# Fitting a helical minibinder to the strands of Cas2

An exposed set of beta strands poses an awkward chemical problem. Oily side chains, which favor burial, lie next to charged and polar ones, which are costly to take out of water unless they get a new partner. A binder has to accommodate both kinds with side chains projecting from its own, quite different, backbone.

The target here was the CRISPR-associated endoribonuclease Cas2 from Actinomycetes, or possibly one domain of it, and the binder was a 94-residue miniprotein. Every structure below, and every gain, loss or lack of change, was computed rather than measured.

Target sequence: MYTILVYDTATERNAAVLRTCRKYLRHQQRSVFEGELSTAQMHRLRTELEQRIDRAYDHILVYTFPPGTDPRRQSWGRPDDQPHDIL

Starting binder: MKKRKLTKKDKERLLNIMAALIFLAAEKEMKGKPYAKGLIALAFDILARYTNLSEEKLKALREKVESVDFKDKEAFRKAAKEALKELEEELKKQ

Computed backbone of the complex, before any changes:
Amino acid sequence: MYTILVYDTATERNAAVLRTCRKYLRHQQRSVFEGELSTAQMHRLRTELEQRIDRAYDHILVYTFPPGTDPRRQSWGRPDDQPHDIL
Amino acid sequence: MKKRKLTKKDKERLLNIMAALIFLAAEKEMKGKPYAKGLIALAFDILARYTNLSEEKLKALREKVESVDFKDKEAFRKAAKEALKELEEELKKQ
Repeated sequence: MYTILVYDTATERNAAVLRTCRKYLRHQQRSVFEGELSTAQMHRLRTELEQRIDRAYDHILVYTFPPGTDPRRQSWGRPDDQPHDIL
Repeated sequence: MKKRKLTKKDKERLLNIMAALIFLAAEKEMKGKPYAKGLIALAFDILARYTNLSEEKLKALREKVESVDFKDKEAFRKAAKEALKELEEELKKQ
């Protein structure tokens, strides 16, 4: 499942978040990661990130791209205030 | 109702995300992966969510990127850079 991850975390946590994301995804630039994840890898990545972020402050956007369909969006950490389907 | 006013840092971050997604779309197209259309759509949906750009402006910018063959690396790079420069100028008006 092709995945885009964009993070907005406090500076003191950026290194840990980057290191964690690199275990599963390719660093595209700054706070953007991309790659193919299984469902199991996605769950592990989320669990590891949630151990390192401040859920009240840090925000992670995750978009998945099922083949031949529009992207689907998730928000990890601080809740997204406007979730919706992305075309 | 309108998105919050963008700081200079917000504009730089949006431009970086847009550049990453647009050039990633070309990379995936050249590798024969089916993700380019969705990546461009994602890029422009992010702009729609976080900026006050009109739907007409967003469609015009998207068309500039999508009007070139993503496999034509030089043409795509030129079109993408022109679209990102125009976007930067539009964000300064926000």

The starting design laid two helices against the target. On helix 1, binder residues R13, E27 and K28 formed salt bridges with target D8, R26 and E34, respectively, while I17, A20 and L24 supplied packing. On helix 2, binder Y35 hydrogen-bonded to target E36, and L39 and L42 together covered target Y2, I4, Y63 and F65.

Each candidate was made from the current lead, initially this design, and compared with it. All mutations were in the binder.

## 1. N16G/L24S

The helix 1 pair N16G/L24S was predicted to be damaging. N16 had only grazed target Q29 and R30, while L24 had rested on target E34. The candidate could not be placed reliably, so its new contacts were unknown. Glycine tends to loosen a helix and serine offers less packing surface than leucine, so either mutation could have been responsible.

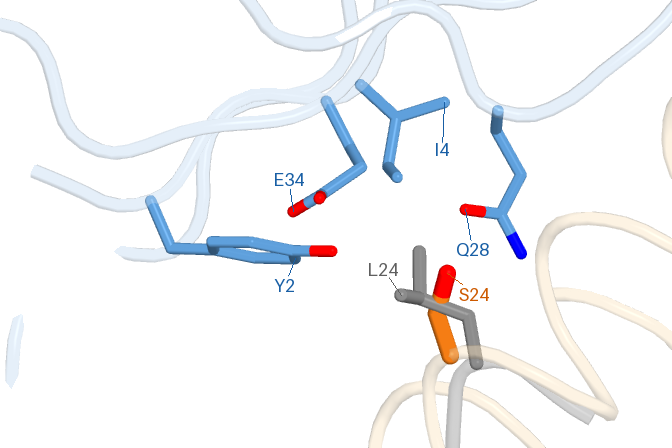
L24S beside target Y2, I4, Q28 and E34, with the old side chain gray, the new one orange and target residues blue. Here and below, any dashes link polar atoms that lie close in one sampled model; a bond that most other predictions lack is treated as absent in the text.

## 2. G38I

With G38I, in helix 2, predicted binding was reduced. The glycine had sat just within reach of target F65 and P71, and the isoleucine version gave no trustworthy bound structure. One plausible reading is that the helix passed too close to this target loop to fit a branched side chain. The starting design remained the current lead.

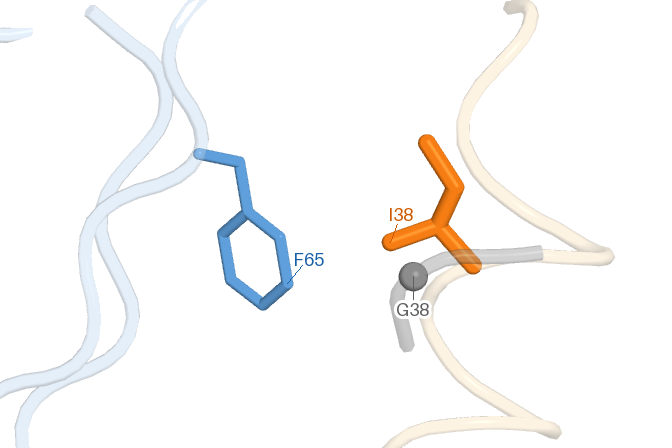
G38I next to target F65.

## 3. L39I

L39I came out ahead in the prediction and became the current lead. From helix 2, leucine had contacted target Y2, I4 and F65, whereas isoleucine kept only I4 and F65. Its neighbors gained, however: binder L24 now reached target I4 and Q28, and binder Y35 met target F65. Isoleucine is the same size as leucine but branches closer to the backbone, which may have let the surrounding side chains settle more snugly onto this oily patch.

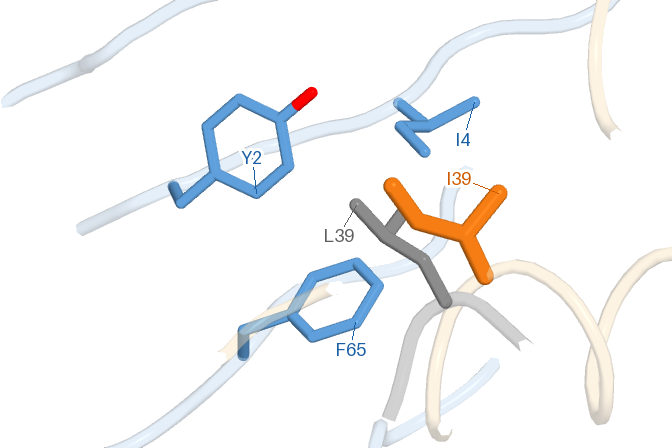
L39I among target Y2, I4 and F65.

## 4. D45N

Predicted affinity decreased sharply with D45N. In the current lead, this helix 2 aspartate made a hydrogen bond to target Y63 and a salt bridge to target R73. With asparagine, no dependable binding arrangement emerged. Because the two side chains are almost the same shape, the result pointed to the negative charge as the important feature beside the target's arginine.

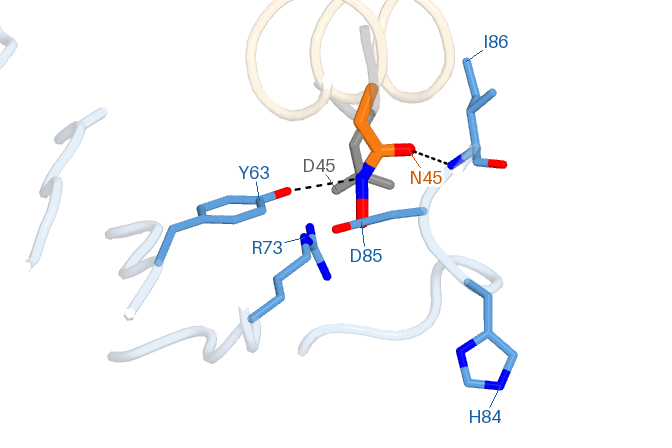
D45N with target Y63, R73, H84, D85 and I86.

## 5. R49K

R49K, further along helix 2, was predicted to diminish binding. Lysine retained both the salt bridge to target D80 and the uneasy proximity to positively charged target R73, but it no longer packed against R73. Binder D45 also lost its hydrogen bond to target Y63, and binder I46 lost touch with target L61 and Y63. Charge alone seemed insufficient here, and arginine's broad, flat tip may have helped seat this end of the helix.

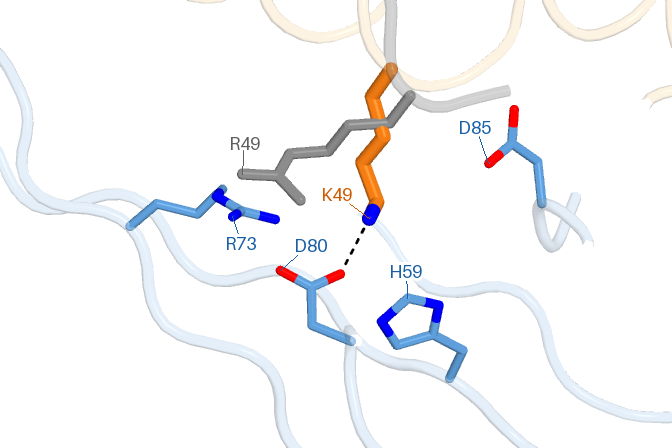
R49K near target H59, R73, D80 and D85.

## 6. L24Y

L24Y fell far behind in the prediction. The helix 1 leucine had nestled among target I4, Q28 and E34, but the tyrosine variant's position on the target was too uncertain to interpret. Even polar residues such as glutamine and glutamate have carbon stems that a leucine can lean on. A long, rigid ring probably did not fit the same space.

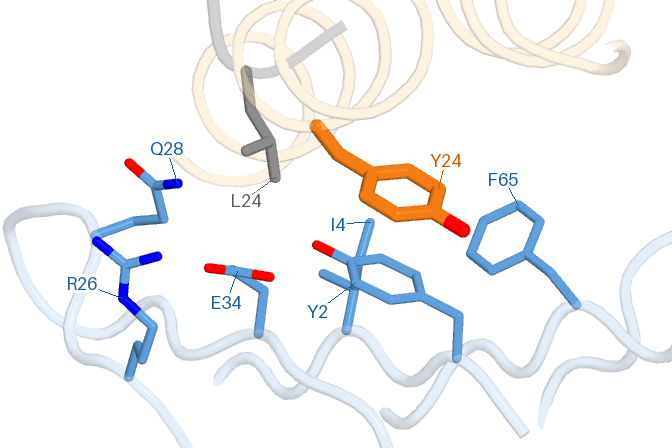
L24Y surrounded by target Y2, I4, R26, Q28, E34 and F65.

## 7. E27K/I39H

Together, E27K/I39H were predicted to be severely damaging. E27, on helix 1, had paired with target R26, and I39, on helix 2, had covered target I4 and F65. No credible complex was obtained for the candidate. Lysine would turn an attraction into a repulsion, and histidine would put a polar ring on an oily surface, but their separate effects could not be told apart.

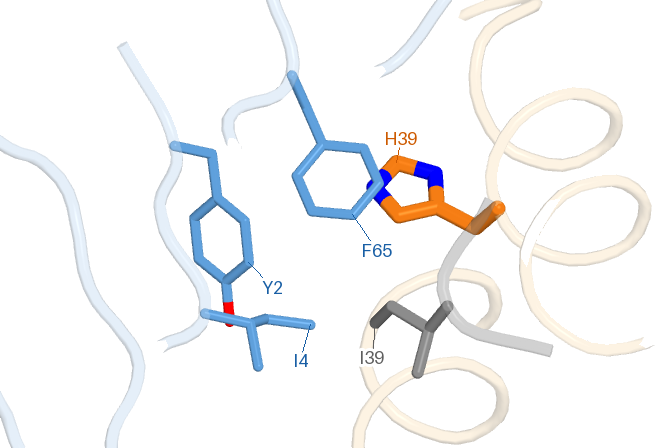
I39H beside target Y2, I4 and F65.

## 8. A20M

A20M greatly reduced predicted binding. On helix 1, alanine had lain against target Q29 and V32, and methionine kept both while adding Q28. Elsewhere, binder N16, I17 and L24 lost their packing on target R30, V6 and I4, respectively, and binder R13 ended up near the like-charged R30. The longer side chain may have acted as a wedge, making its own contact at its neighbors' expense.

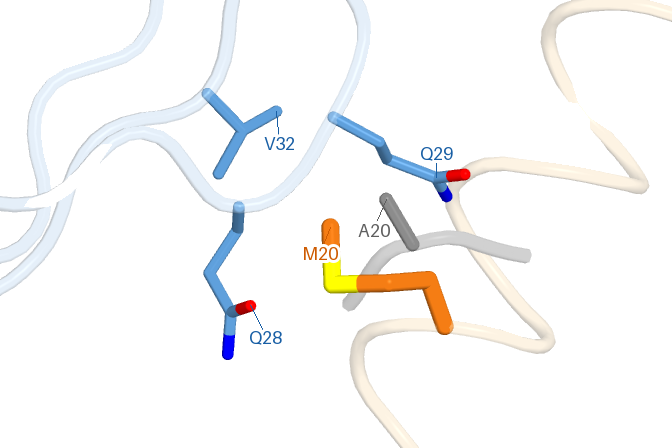
A20M facing target Q28, Q29 and V32.

## 9. D10E

Lengthening an acid early in helix 1, through D10E, decreased predicted affinity. Both versions touched target I86, but glutamate also brought its negative charge close to target D85. Binder R4 stopped packing on D85, and binder L42 and I46 came away from target F65 and Y63, respectively. Repulsion from the target's acidic tail was a likely contributor.

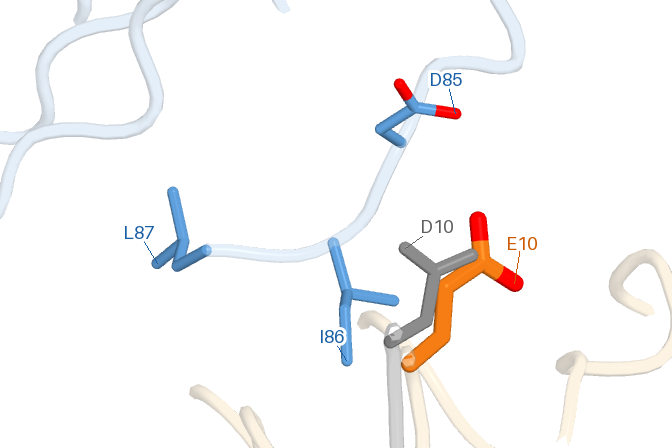
D10E alongside target D85, I86 and L87.

## 10. D45W

D45W was predicted to diminish binding substantially. Tryptophan lay against target Y63 and R73, the aspartate's own partners, but made neither the hydrogen bond nor the salt bridge. Packing between binder R4 and target D85 also disappeared, as did that between binder I39 and target F65. A large aromatic surface was apparently no substitute for a matched charge.

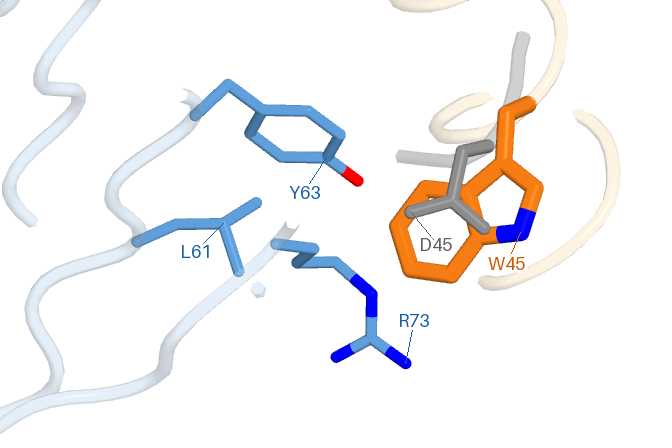
D45W with target L61, Y63 and R73.

## 11. Y50A

Predicted binding improved with Y50A, which joined L39I in the current lead. The helix 2 tyrosine had hydrogen-bonded to target H59 and leaned on target L87. Alanine touched target I86 instead, and binder R4 lost its packing on target D85. These contacts did not readily explain the gain, though a smaller side chain may have left the target's tail more room to settle.

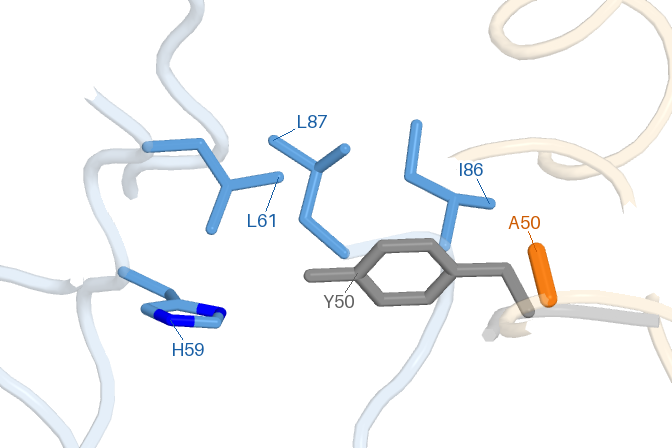
Y50A near target H59, L61, I86 and L87.

## 12. L6S/K31R

The combination L6S/K31R came out behind in the prediction. L6, in the loop before helix 1, had brushed target I86, and K31, on that helix, had sat near the like-charged target R26. Neither replacement made a lasting target contact, while binder R49 gained a salt bridge to target D80. Those charge changes looked helpful, so the contacts left the decline unexplained, and neither mutation could be singled out.

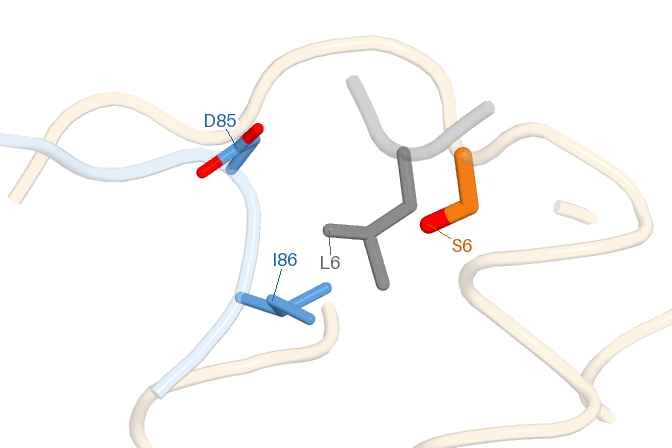
L6S beside target D85 and I86.

## 13. A20S/L42V

A20S/L42V was predicted to be advantageous, and both mutations were carried into the current lead. On helix 1, serine kept alanine's contact with target V32 but not Q29. On helix 2, valine stayed on target Y63 and F65 while exchanging I4 for P71.

The changes spread further. Binder I39 reached target Y2, binder D45 packed against target Y63, and binder R49 hydrogen-bonded to the backbone of target L87, although binder L24 and I46 let go of target I4 and L61, respectively. Compact side chains may have allowed a better overall seating, but the credit belonged to the pair.

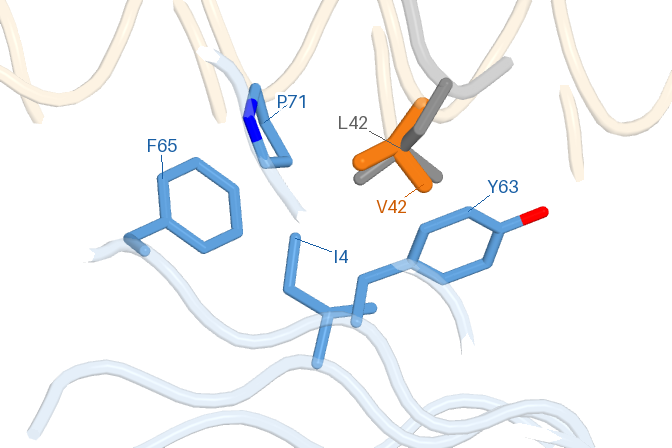
L42V among target I4, Y63, F65 and P71.

## 14. S20Y/A50F

Adding a ring to each helix with S20Y/A50F reduced predicted binding. Tyrosine extended from target V32 to Q28 and Q29, and phenylalanine traded target I86 for L61 and L87. Binder L14 and V42 picked up contacts too, but binder D10 and R13 left target I86, and binder I17 left target V6. As with A20M, binder R13 approached target R30. That resemblance suggested crowding at position 20, although A50F might also have contributed.

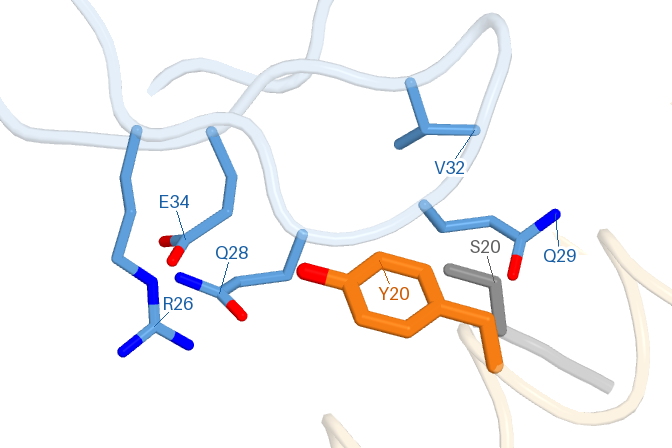
S20Y facing target R26, Q28, Q29, V32 and E34.

## 15. L24S

On its own, L24S caused a large decrease in predicted affinity. Serine formed hydrogen bonds to target Q28 and E34, where leucine had packed. Binder V42 gained target I4, but binder D10, I17 and I39 lost target I86, V6 and F65, respectively. New hydrogen bonds often earn little because they replace bonds to water. Taken with L24Y, this suggested a need for a medium-sized hydrophobic side chain.

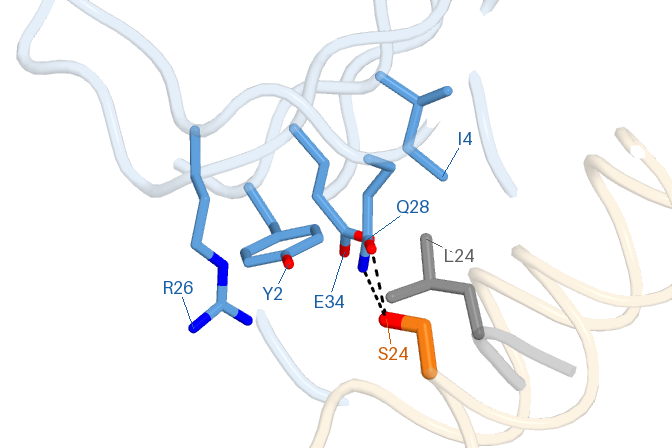
L24S with target Y2, I4, R26, Q28 and E34.

## 16. R4A

R4A was predicted to be tolerated, with binding essentially unchanged. In the binder's opening loop, arginine had packed against target D85 and formed a salt bridge with it, whereas alanine only skimmed target P83 and H84. An ion pair between two loops may be worth little once water and flexibility are accounted for. The current lead kept R4.

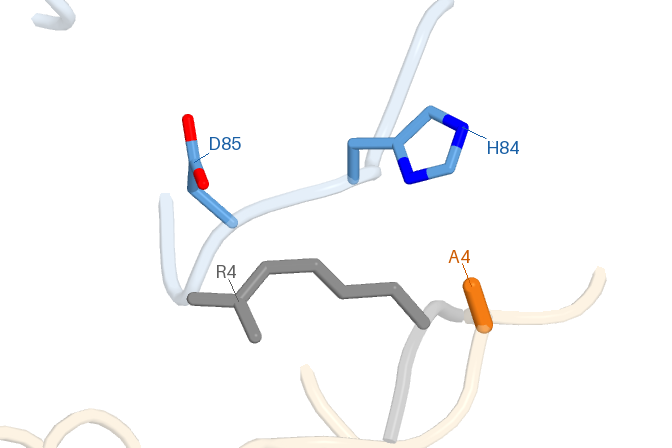
R4A near target H84 and D85.

## 17. G38Y

G38Y was predicted to be highly damaging. Tyrosine pressed against target F65 and P71, which glycine had scarcely reached, so the contacts alone gave no reason for the loss. Isoleucine had also fallen behind at this position, which suggested that added bulk interfered with the close approach of helix 2.

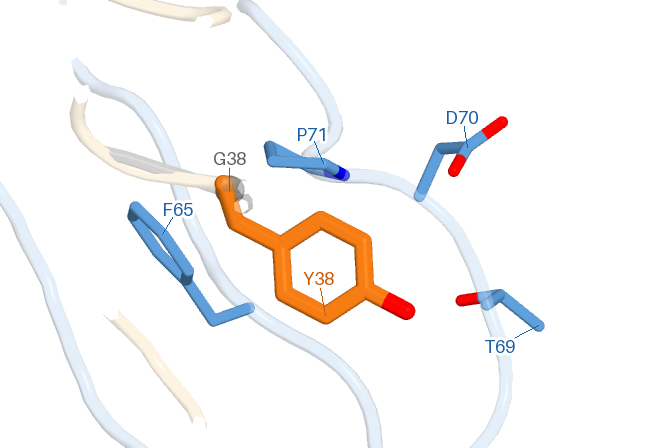
G38Y beside target F65, T69, D70 and P71.

## 18. I39F

With I39F, predicted binding was much reduced. Isoleucine had spanned target Y2, I4 and F65, but phenylalanine kept only I4 and reached toward the acidic target E34. On the other helix, binder L21 switched from target I4 to V32, binder I17 lost V32, and binder R13 lost target I86. The ring seemed to be a poor shape for this patch, hydrophobic though it was.

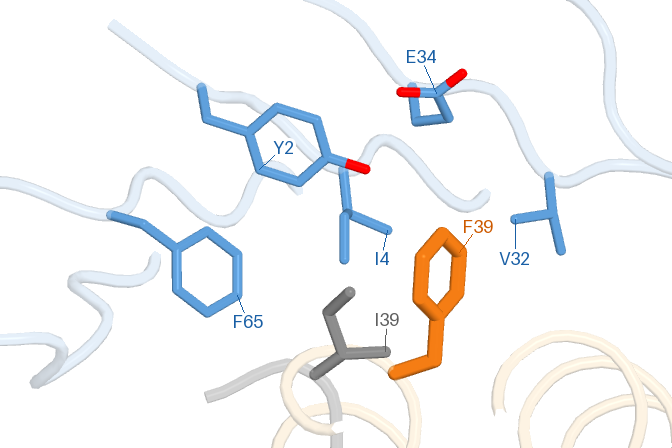
I39F among target Y2, I4, V32, E34 and F65.

## 19. D45R

The charge reversal D45R came out far behind in the prediction. Arginine found a hydrogen bond to the backbone of target P71 but gave up all of aspartate's interactions with target Y63 and R73. Binder R49 also lost its bond to the backbone of target L87. Like asparagine and tryptophan, arginine lacked the negative charge that this site appeared to need.

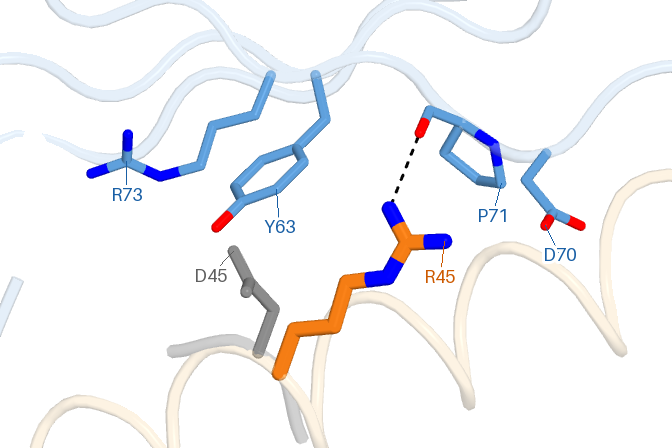
D45R with target Y63, D70, P71 and R73.

## The final design

Candidate 13 was the best overall. It carried A20S/L39I/L42V/Y50A relative to the starting design, over which its predicted binding was greatly improved.

Final binder: MKKRKLTKKDKERLLNIMASLIFLAAEKEMKGKPYAKGIIAVAFDILARATNLSEEKLKALREKVESVDFKDKEAFRKAAKEALKELEEELKKQ

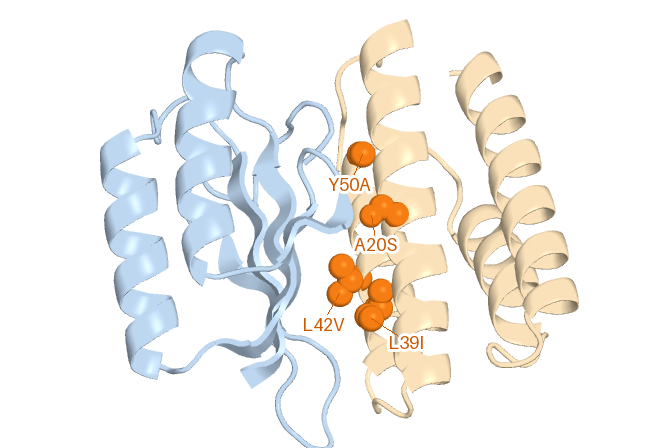
The whole final complex, with the target pale blue, the binder pale orange and side chains that differ from the start as orange spheres.

## What this target wants from a binder

The predictions favored a center of moderately sized aliphatic side chains. Binder position 39 did best as isoleucine, over target Y2, I4 and F65, and position 24 as leucine, against target Q28 and E34. Aromatic rings were strongly disfavored at both, as was serine at 24. Valine at 42 covered target Y63, F65 and P71, though it was only tested together with serine at 20.

Among polar contacts, the clearest preference was for aspartate at binder position 45, engaging target Y63 and R73. Arginine was favored over lysine at 49, and aspartate over glutamate at 10. The final model also retained the links from binder R13, E27, K28 and Y35 to target D8, R26, E34 and E36, respectively, although none was tested alone. The salt bridge from binder R4 appeared dispensable.

Elsewhere, the predictions favored leaving room: glycine at binder position 38, alanine or serine at 20, and alanine at 50. They argued against adding bulk simply to touch more of the target, since larger side chains repeatedly made new contacts while predicted binding declined.